User: The target is an AraC-type DNA-binding domain-containing protein from Eubacteriales.

Target sequence: MLGCKAPEPLSFSVCGQLISPSGFLHHRRCFAETVLILVTEGALYLNANGSPFALTAGAYILLPTGEEHFGFRSSEGSLSYLWAHFRTKQGFEPVHADDAKGYSYLLPETASVSPSGRTAQLFHQLMDLSLEEQLYTHSMSDYAVSLLLMELSQEYFRTCSTSQSLPGPVVSAREWIKNHYFLPFDLPELAAAIGYSADYLSSLFKRSMGISIVRYTNRLRIKTAKTLLSNHGVSIKEAAFSCGFSDEKYFMKVFKEQEGISPTQYKHSFSRRNIN

Starting minibinder: MRELVRRLIDFLRERRRNGSPQTKDFVDIALEVIESYEEAGLTPDGAERLFRKIHQMAMRALHHAGVDDDLFDVLEELIELVEELQEELERERS

Predicted structure:
Amino acid sequence: MLGCKAPEPLSFSVCGQLISPSGFLHHRRCFAETVLILVTEGALYLNANGSPFALTAGAYILLPTGEEHFGFRSSEGSLSYLWAHFRTKQGFEPVHADDAKGYSYLLPETASVSPSGRTAQLFHQLMDLSLEEQLYTHSMSDYAVSLLLMELSQEYFRTCSTSQSLPGPVVSAREWIKNHYFLPFDLPELAAAIGYSADYLSSLFKRSMGISIVRYTNRLRIKTAKTLLSNHGVSIKEAAFSCGFSDEKYFMKVFKEQEGISPTQYKHSFSRRNIN
Amino acid sequence: MRELVRRLIDFLRERRRNGSPQTKDFVDIALEVIESYEEAGLTPDGAERLFRKIHQMAMRALHHAGVDDDLFDVLEELIELVEELQEELERERS
């Protein structure tokens, strides 16, 4: 969780869009400004402050001032993301959920948002304003980026209200899985990372979520695989291993179970879109 | 064309070399902006939008409170350079 106590609007600096046809590897950066990235197509593989992230379409990441970030893996195909730089006097800082009082902005470092939702619309509005040189454009850009961050905070609040009945260990496991699903792991590793026994966590998670940890993890992996397979030039094998599967045969079984068709059939449904 | 964008990159890199911390921070952001446009495949229309973006960015930075003397001078020079590049680009497209 990241929080900011700024009573004034955020100070907008610059924004834009990156579009890459293939093989994008993010340069190592450390800015004196806070950065927001929203991925709109493909996958961006970013290490931020020592933690690896796989950001697919609809995922954002917030990068506080002074945090180093860099690409740890090249994008498998085309990539598009929106990015924005801004400042605050107070900055964004790590916040424990119990200490959330008094924050003007409070949001997870990364989460998924709807591609057609209000967040995407507000980001495009900011980009449109940033191209204008009108009397009020500087102030409008400050409020536009502030509204965008408030919307991201509001989406978190809506999610928390829906999830208020989930036990703390289950919430912790869910967040850990969201950040680690793209690498192989086992249940003992997850349980140790969040400070619980594997048997306790497994039972509690299934009872609370209605599905097992393995099934939940595979659901996230298949969601990412679908995004990668819709990209021109990404092979079945590349998609499987990029999503954290260590066995291509197992990947194909899980994919077919969840989607009703094979990964090969799914990938070929997009080949007609790329004709001339 | 690409020569005009190269001149912009060369200016920024030269000023970064011995620049203040504020100048280095600004230049690093400006180079990220240029990278985004180059990655999309730079065209004459793309170069025009890039120069406009850099000009806007420099103008906003110039009016911020707390700009040090080094960055102030670099921003004034950058604005002049970008305006020259914009004029040269327009002549190439005529």
């Amino acid at each position: 969780m990241l929080g900011c106590k700024a009573p004034e609007p955020l100070s907008f600096s610059v924004c834009g869009q990156l579009i890459s046809p293939s093989g994008f590897l993010h340069h190592r950066r450390c800015f004196a400004e806070t950065v927001l990235i929203l991925v709109t197509e493909g996958a961006l593989y970013l290490n931020a402050n020592g933690s690896p992230f796989a950001l697919t379409a609809g995922a954002y990441i917030l990068l506080p001032t002074g945090e180093e970030h860099f690409g740890f893996r090249s994008s498998e195909g085309s990539l598009s993301y929106l990015w924005a730089h801004f400042r605050t006097k107070q900055g964004f800082e790590p916040v424990h959920a119990d200490d959330a009082k008094g924050y003007s902005y409070l949001l997870p470092e990364t989460a998924s948002v709807s591609p057609s939702g209000r967040t995407a619309q507000l980001f495009h509005q900011l980009m449109d304003l940033s191209l204008e040189e009108q009397l009020y454009t500087h102030s409008m850009s400050d409020y536009a980026v502030s509204l965008l961050l408030m919307e991201l905070s509001q989406e978190y609040f809506r999610t928390c209200s829906t999830s208020q009945s989930l036990p703390g260990p289950v919430v912790s496991a869910r967040e850990w899985i969201k950040n680690h699903y793209f690498l192989p792991f086992d249940l003992p590793e997850l349980a140790a990372a969040i400070g619980y026994s594997a048997d306790y966590l497994s039972s509690l998670f299934k009872r609370s979520m209605g599905i097992s940890i393995v099934r939940y993890t595979n659901r996230l992996r298949i969601k990412t695989a679908k995004t990668l397979l819709s990209n021109h030039g990404v092979s079945i094998k590349e998609a499987a291993f990029s999503c954290g599967f260590s066995d291509e045969k197992y990947f194909m079984k899980v994919f077919k179970e969840q989607e009703g068709i094979s990964p090969t059939q799914y990938k070929h449904s997009f080949s007609r879109r790329n004709i001339n | 064309m690409r020569e005009l964008v190269r001149r912009l990159i060369d200016f920024l890199r030269e000023r970064r070399r011995n620049g203040s911390p504020q100048t280095k921070d600004f230049v690093d952001i400006a180079l990220e902006v240029i990278e985004s446009y180059e990655e999309a495949g730079l065209t004459p229309d793309g170069a025009e939008r890039l120069f406009r973006k850099i000009h806007q960015m420099a103008m906003r930075a110039l009016h911020h409170a707390g700009v040090d003397d080094d960055l102030f001078d670099v921003l004034e020079e950058l604005i002049e350079l970008v305006e020259e590049l914009q004029e040269e680009l327009e002549r190439e497209r005529s």

All structures and effects of sequence changes here are computed predictions, not measurements.

What happens with D25N and R60N in the binder?

Advisor: The modelled interaction gets much weaker, so the starting design remains the current lead. Asp25, in helix 2, rested against target Ala32, while Arg60, in helix 3, contacted target Phe12 and His138 and formed a salt bridge with Asp142. Asparagine lacks arginine's reach and charge, a plausible cause, but the candidate cannot be placed reliably.

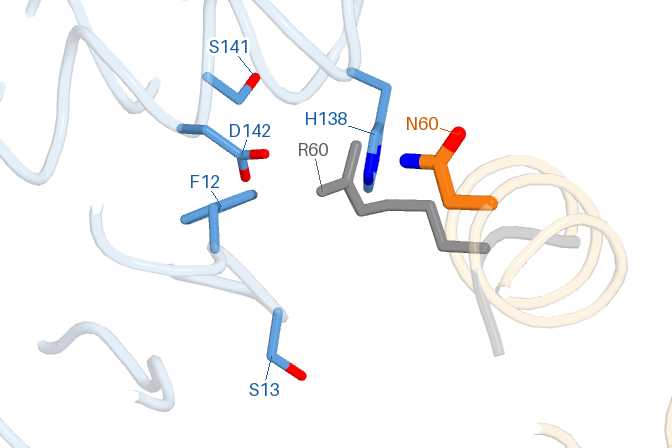
R60N near target Phe12, His138 and Asp142, with the old side chain gray, the new one orange and target residues blue. Throughout, dashed lines are the polar contacts of just the one model drawn; the discussion ignores those that don't recur across predictions.

User: What about E39D with K53L?

Advisor: This pair is predicted to be harmful and is dropped. Glu39, in helix 2, lay against target Leu18 and Phe24 and hydrogen-bonded to Ser20. Lys53, in helix 3, touched target Val14 and bonded to the Cys15 backbone. Aspartate is shorter and leucine's side chain cannot hydrogen-bond, but the binding geometry is too uncertain to show what is lost.

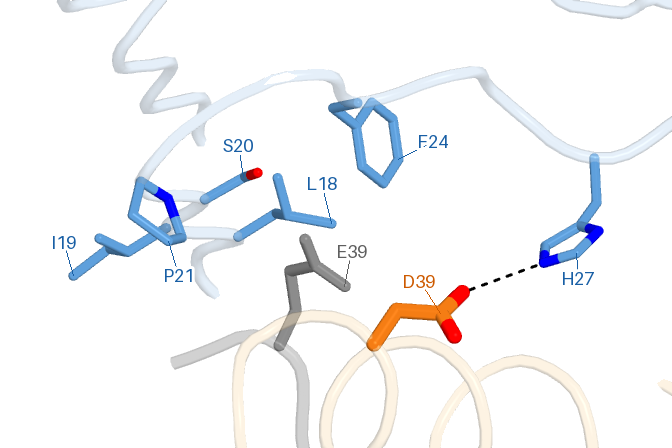
E39D beside target Leu18, Ser20 and Phe24.

User: And K53H with A65S?

Advisor: The candidate is superior by the score and becomes the current lead. His53 keeps lysine's contacts with target Val14 and Cys15 and adds Leu131, although binder Val33 loses touch with Val14. A ring that both packs and hydrogen-bonds may suit this spot. Loop position 65 makes no lasting contact either way, though its contribution cannot be excluded.

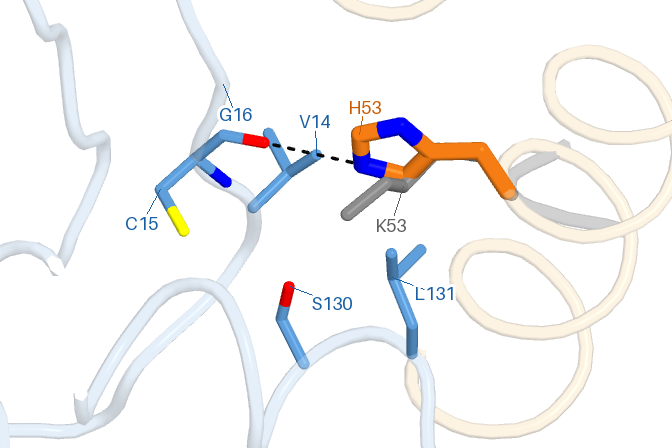
K53H among target Val14, Cys15 and Leu131.

User: How do E39L and R60W fare?

Advisor: The modelled interaction weakens, and neither is kept. Leu39 still touches target Ser20 and Phe24 but loses Leu18 and the hydrogen bond. Trp60 trades target Ser13 for Thr137 and Ser141. Binder Asp25, Ile29 and Glu32 also lose contacts, suggesting that the bulky ring may shift the binder.

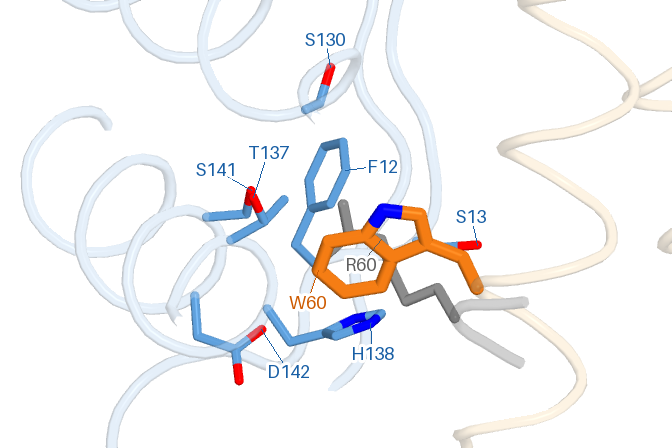
R60W near target Phe12, Thr137, His138 and Ser141.

User: What do M57F and V67P do?

Advisor: They are predicted to be highly advantageous, and both enter the current lead. In helix 3, Met57 touched target Val14, while Phe57 meets both Val14 and Ser13. Its flat, hydrophobic ring may cover this strand better. Position 67 has no persistent target contact, but proline could stiffen its loop, so the credit stays with the pair.

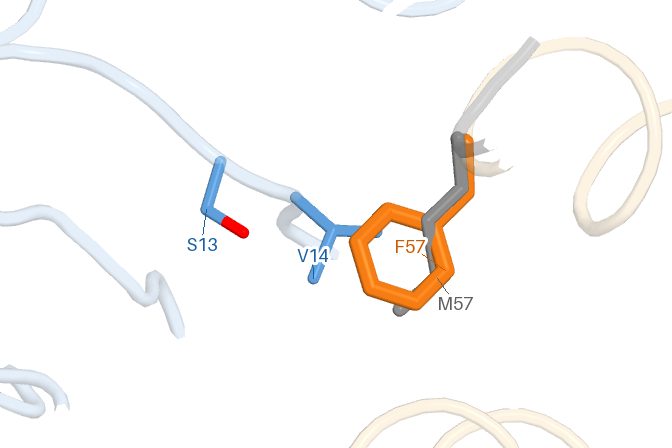
M57F beside target Ser13 and Val14.

User: Suppose D25N is paired with A40Q?

Advisor: The modelled interaction gets stronger, and both are carried forward. Asn25 adds a hydrogen bond to the target Ala32 backbone, which its amide can donate and aspartate cannot. In helix 2, Ala40 only grazed target Ile19, whereas Gln40 packs against it, with a bond between their backbones. Binder His64 also gains packing and a hydrogen bond with target His138. The earlier setback with D25N therefore probably came from R60N.

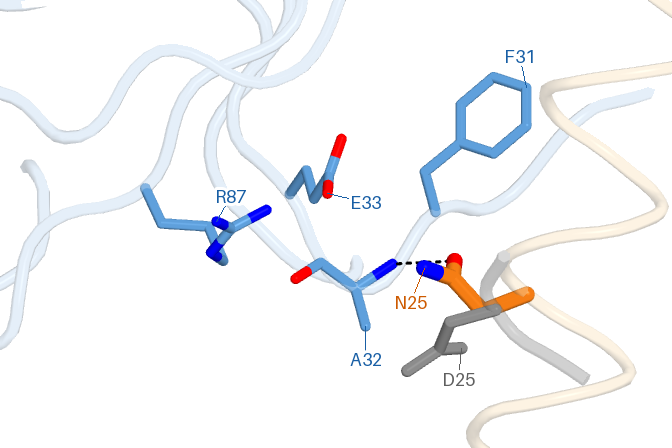
D25N beside target Phe31, Ala32 and Glu33.

User: What about H55R and H64Y, both in helix 3?

Advisor: They are predicted to be tolerated, leaving the current lead unchanged. His55 scarcely reached target Glu133, while positively charged Arg55 forms a salt bridge with it. Tyr64 gives up the hold on target His138 and only brushes Arg87 and Asp142. The effects may cancel, or both may be small.

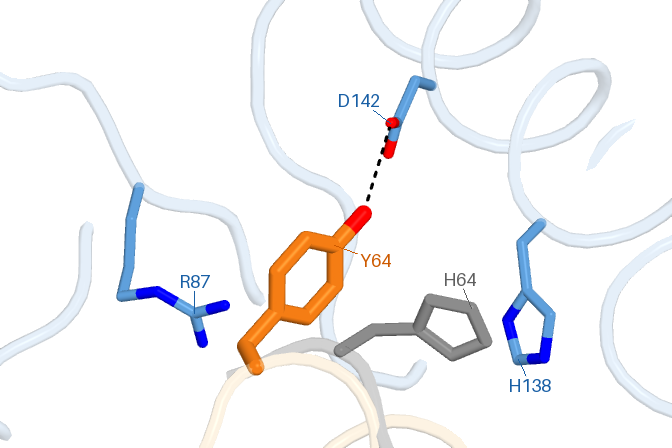
H64Y near target Arg87, His138 and Asp142.

User: And H64Y with Q40A?

Advisor: The modelled interaction stays about the same, so neither is adopted. Ala40 loses the packing on target Ile19 but keeps the backbone bond, which needs no particular side chain. Tyr64 again leaves target His138. Neither lost interaction seems essential.

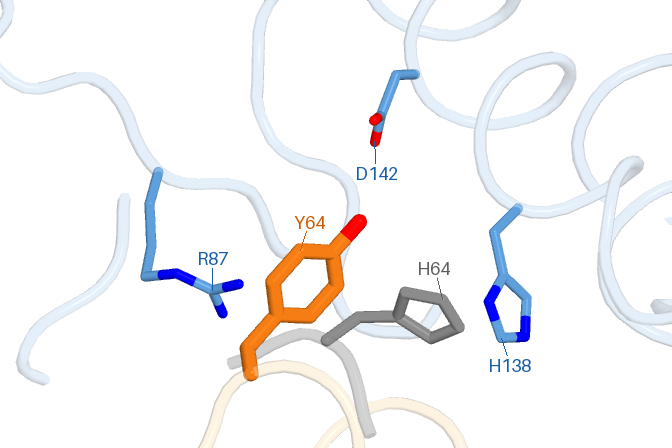
H64Y with target Arg87, His138 and Asp142.

User: How does H64Y fare alongside R6E?

Advisor: This combination is predicted to be harmless, and the current lead stands. Position 6, in helix 1, has no sustained target contact with either charge. Tyr64 only skims target His138 and Asp142, further suggesting that histidine's hydrogen bond is dispensable.

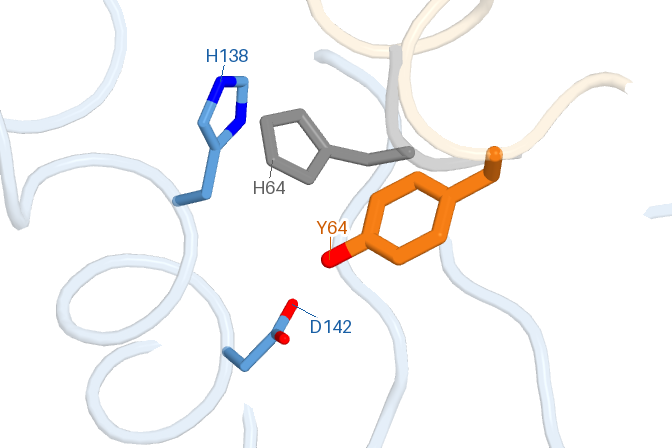
H64Y beside target His138 and Asp142.

User: What follows from I29A and F57G?

Advisor: The candidate is far inferior by the score and is discarded. Ile29, in helix 2, nestled against target Phe31, Glu33 and His85, whereas alanine makes only glancing contacts. Gly57 loses target Val14, and binder Asn25 no longer packs on Ala32. Removing two hydrophobic side chains probably leaves gaps, and glycine may also loosen helix 3.

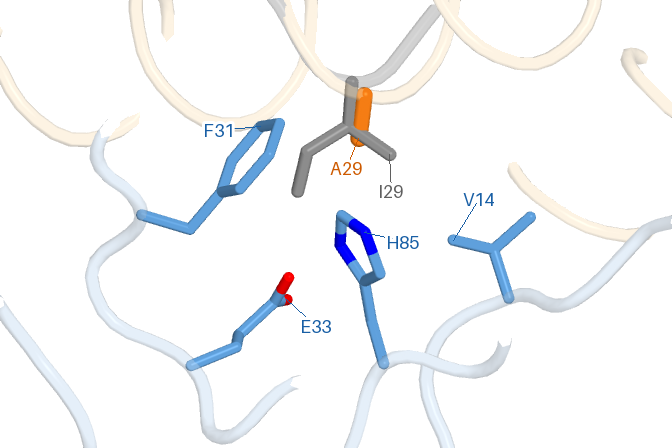
I29A among target Val14, Phe31, Glu33 and His85.

User: What about Q56Y with R60T?

Advisor: These are predicted to be severely damaging and are not kept. In helix 3, Gln56 touched target Glu133, while Tyr56 lies against Ser130 and Thr137. Short, uncharged Thr60 loses the salt bridge to target Asp142 and the hydrogen bonds to His138, and hardly reaches Phe12 or Ser13. That loss is the likelier cause, though tyrosine may contribute.

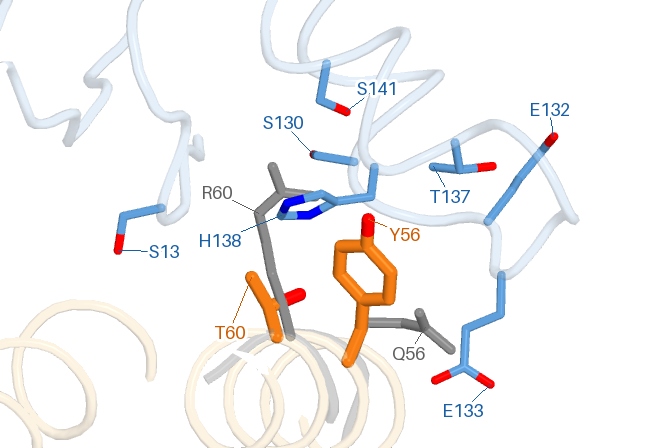
Q56Y and R60T near target Ser130, Glu133, Thr137 and His138.

User: And N25Y with V33F?

Advisor: The modelled interaction weakens sharply, so the current lead stays. Asn25 bonded to the target Ala32 backbone, and Val33, in helix 2, sat against target Trp83. Larger aromatic rings might crowd these sites, but no dependable arrangement emerges to confirm it.

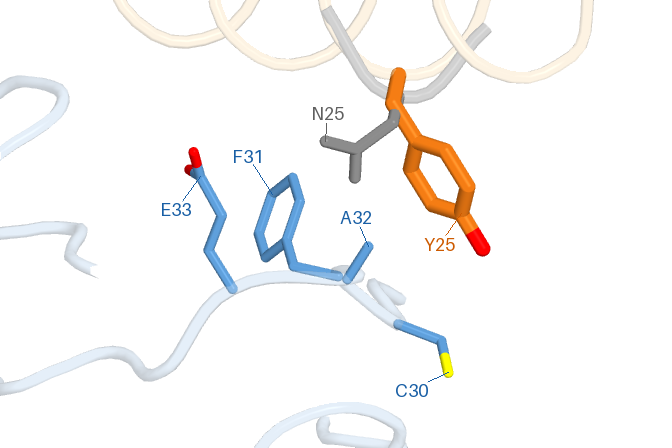
N25Y near target Phe31, Ala32 and Glu33.

User: How do E32T and F57L compare?

Advisor: They are far inferior by the score and are set aside. Glu32, in helix 2, touched target Phe31 and hydrogen-bonded to His85, but the shorter threonine meets only Trp83. Leu57 still contacts target Val14. Binder Ser36 gains packing on Trp83, while Ile29 loses target His85, Glu35 its salt bridge to target Arg29, and His64 its bond to His138. The disturbance seems centred on helix 2, though leucine may share responsibility.

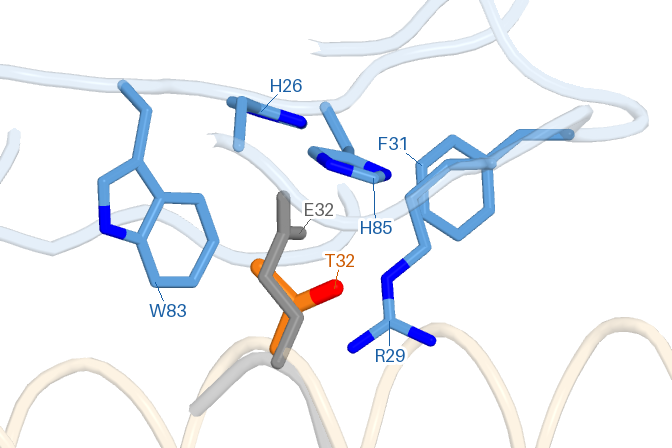
E32T among target Phe31, Trp83 and His85.

User: What happens with Q40N and F57W?

Advisor: The pair is predicted to be harmful and is not retained. Asn40 hydrogen-bonds to the target backbone at Gln17 and Ile19, still packing on Ile19. Trp57 keeps target Val14 and adds a bond to Ser13, while binder His64 loses its bond to His138. These contacts do not readily explain the decline.

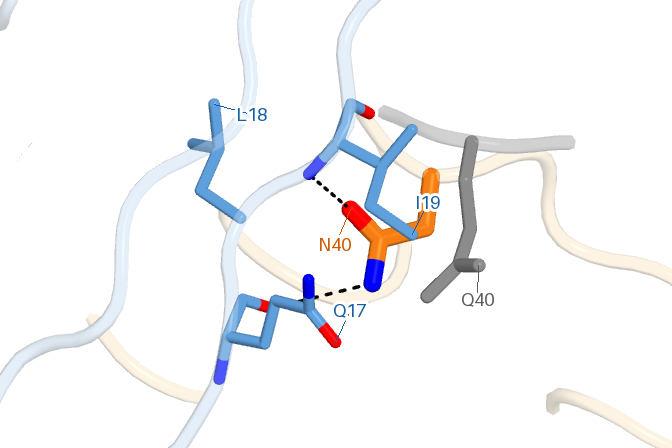
Q40N beside target Gln17, Leu18 and Ile19.

User: And E39A with Q40A?

Advisor: Both are predicted to be tolerated, without displacing the current lead. Ala39 loses target Ser20 but still touches Leu18 and Phe24, and Ala40 keeps only its backbone bond to Ile19. Glutamate's hydrogen bond thus seems optional, so its loss alone is unlikely to explain the earlier declines involving position 39.

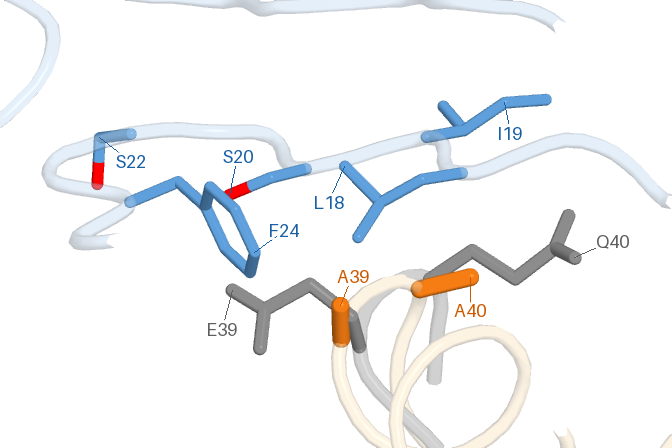
E39A and Q40A near target Leu18, Ile19, Ser20 and Phe24.

User: Which design is best overall, and what does this target want?

Advisor: The best carries D25N, A40Q, K53H, M57F, A65S and V67P. Its modelled interaction is much stronger than the starting design's, and its interface is confidently predicted.

Final sequence: MRELVRRLIDFLRERRRNGSPQTKNFVDIALEVIESYEEQGLTPDGAERLFRHIHQFAMRALHHSGPDDDLFDVLEELIELVEELQEELERERS

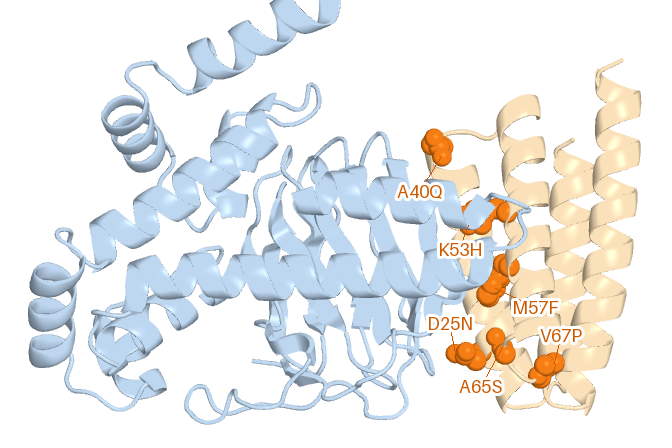
The final complex, with the target pale blue, the binder pale orange and side chains that differ from the start as orange spheres.

The predictions favor an interface built on binder helices 2 and 3, although paired replacements leave individual contributions uncertain. On helix 2, they favor a hydrogen-bond donor at 25 for the target Ala32 backbone, hydrophobic bulk at 29 against Phe31, glutamate at 32 reaching His85, and a compact side chain at 33 beside Trp83. On helix 3, they favor histidine at 53 near target Cys15 and Leu131, phenylalanine at 57 over Val14, and a long, positive arginine at 60 spanning Phe12, His138 and Asp142.

Positions 39 and 40 accept alanine, and 64 accepts tyrosine. The predictions argue against shortening 29 or 32, placing aromatic rings at both 25 and 33, or replacing Phe57 or Arg60.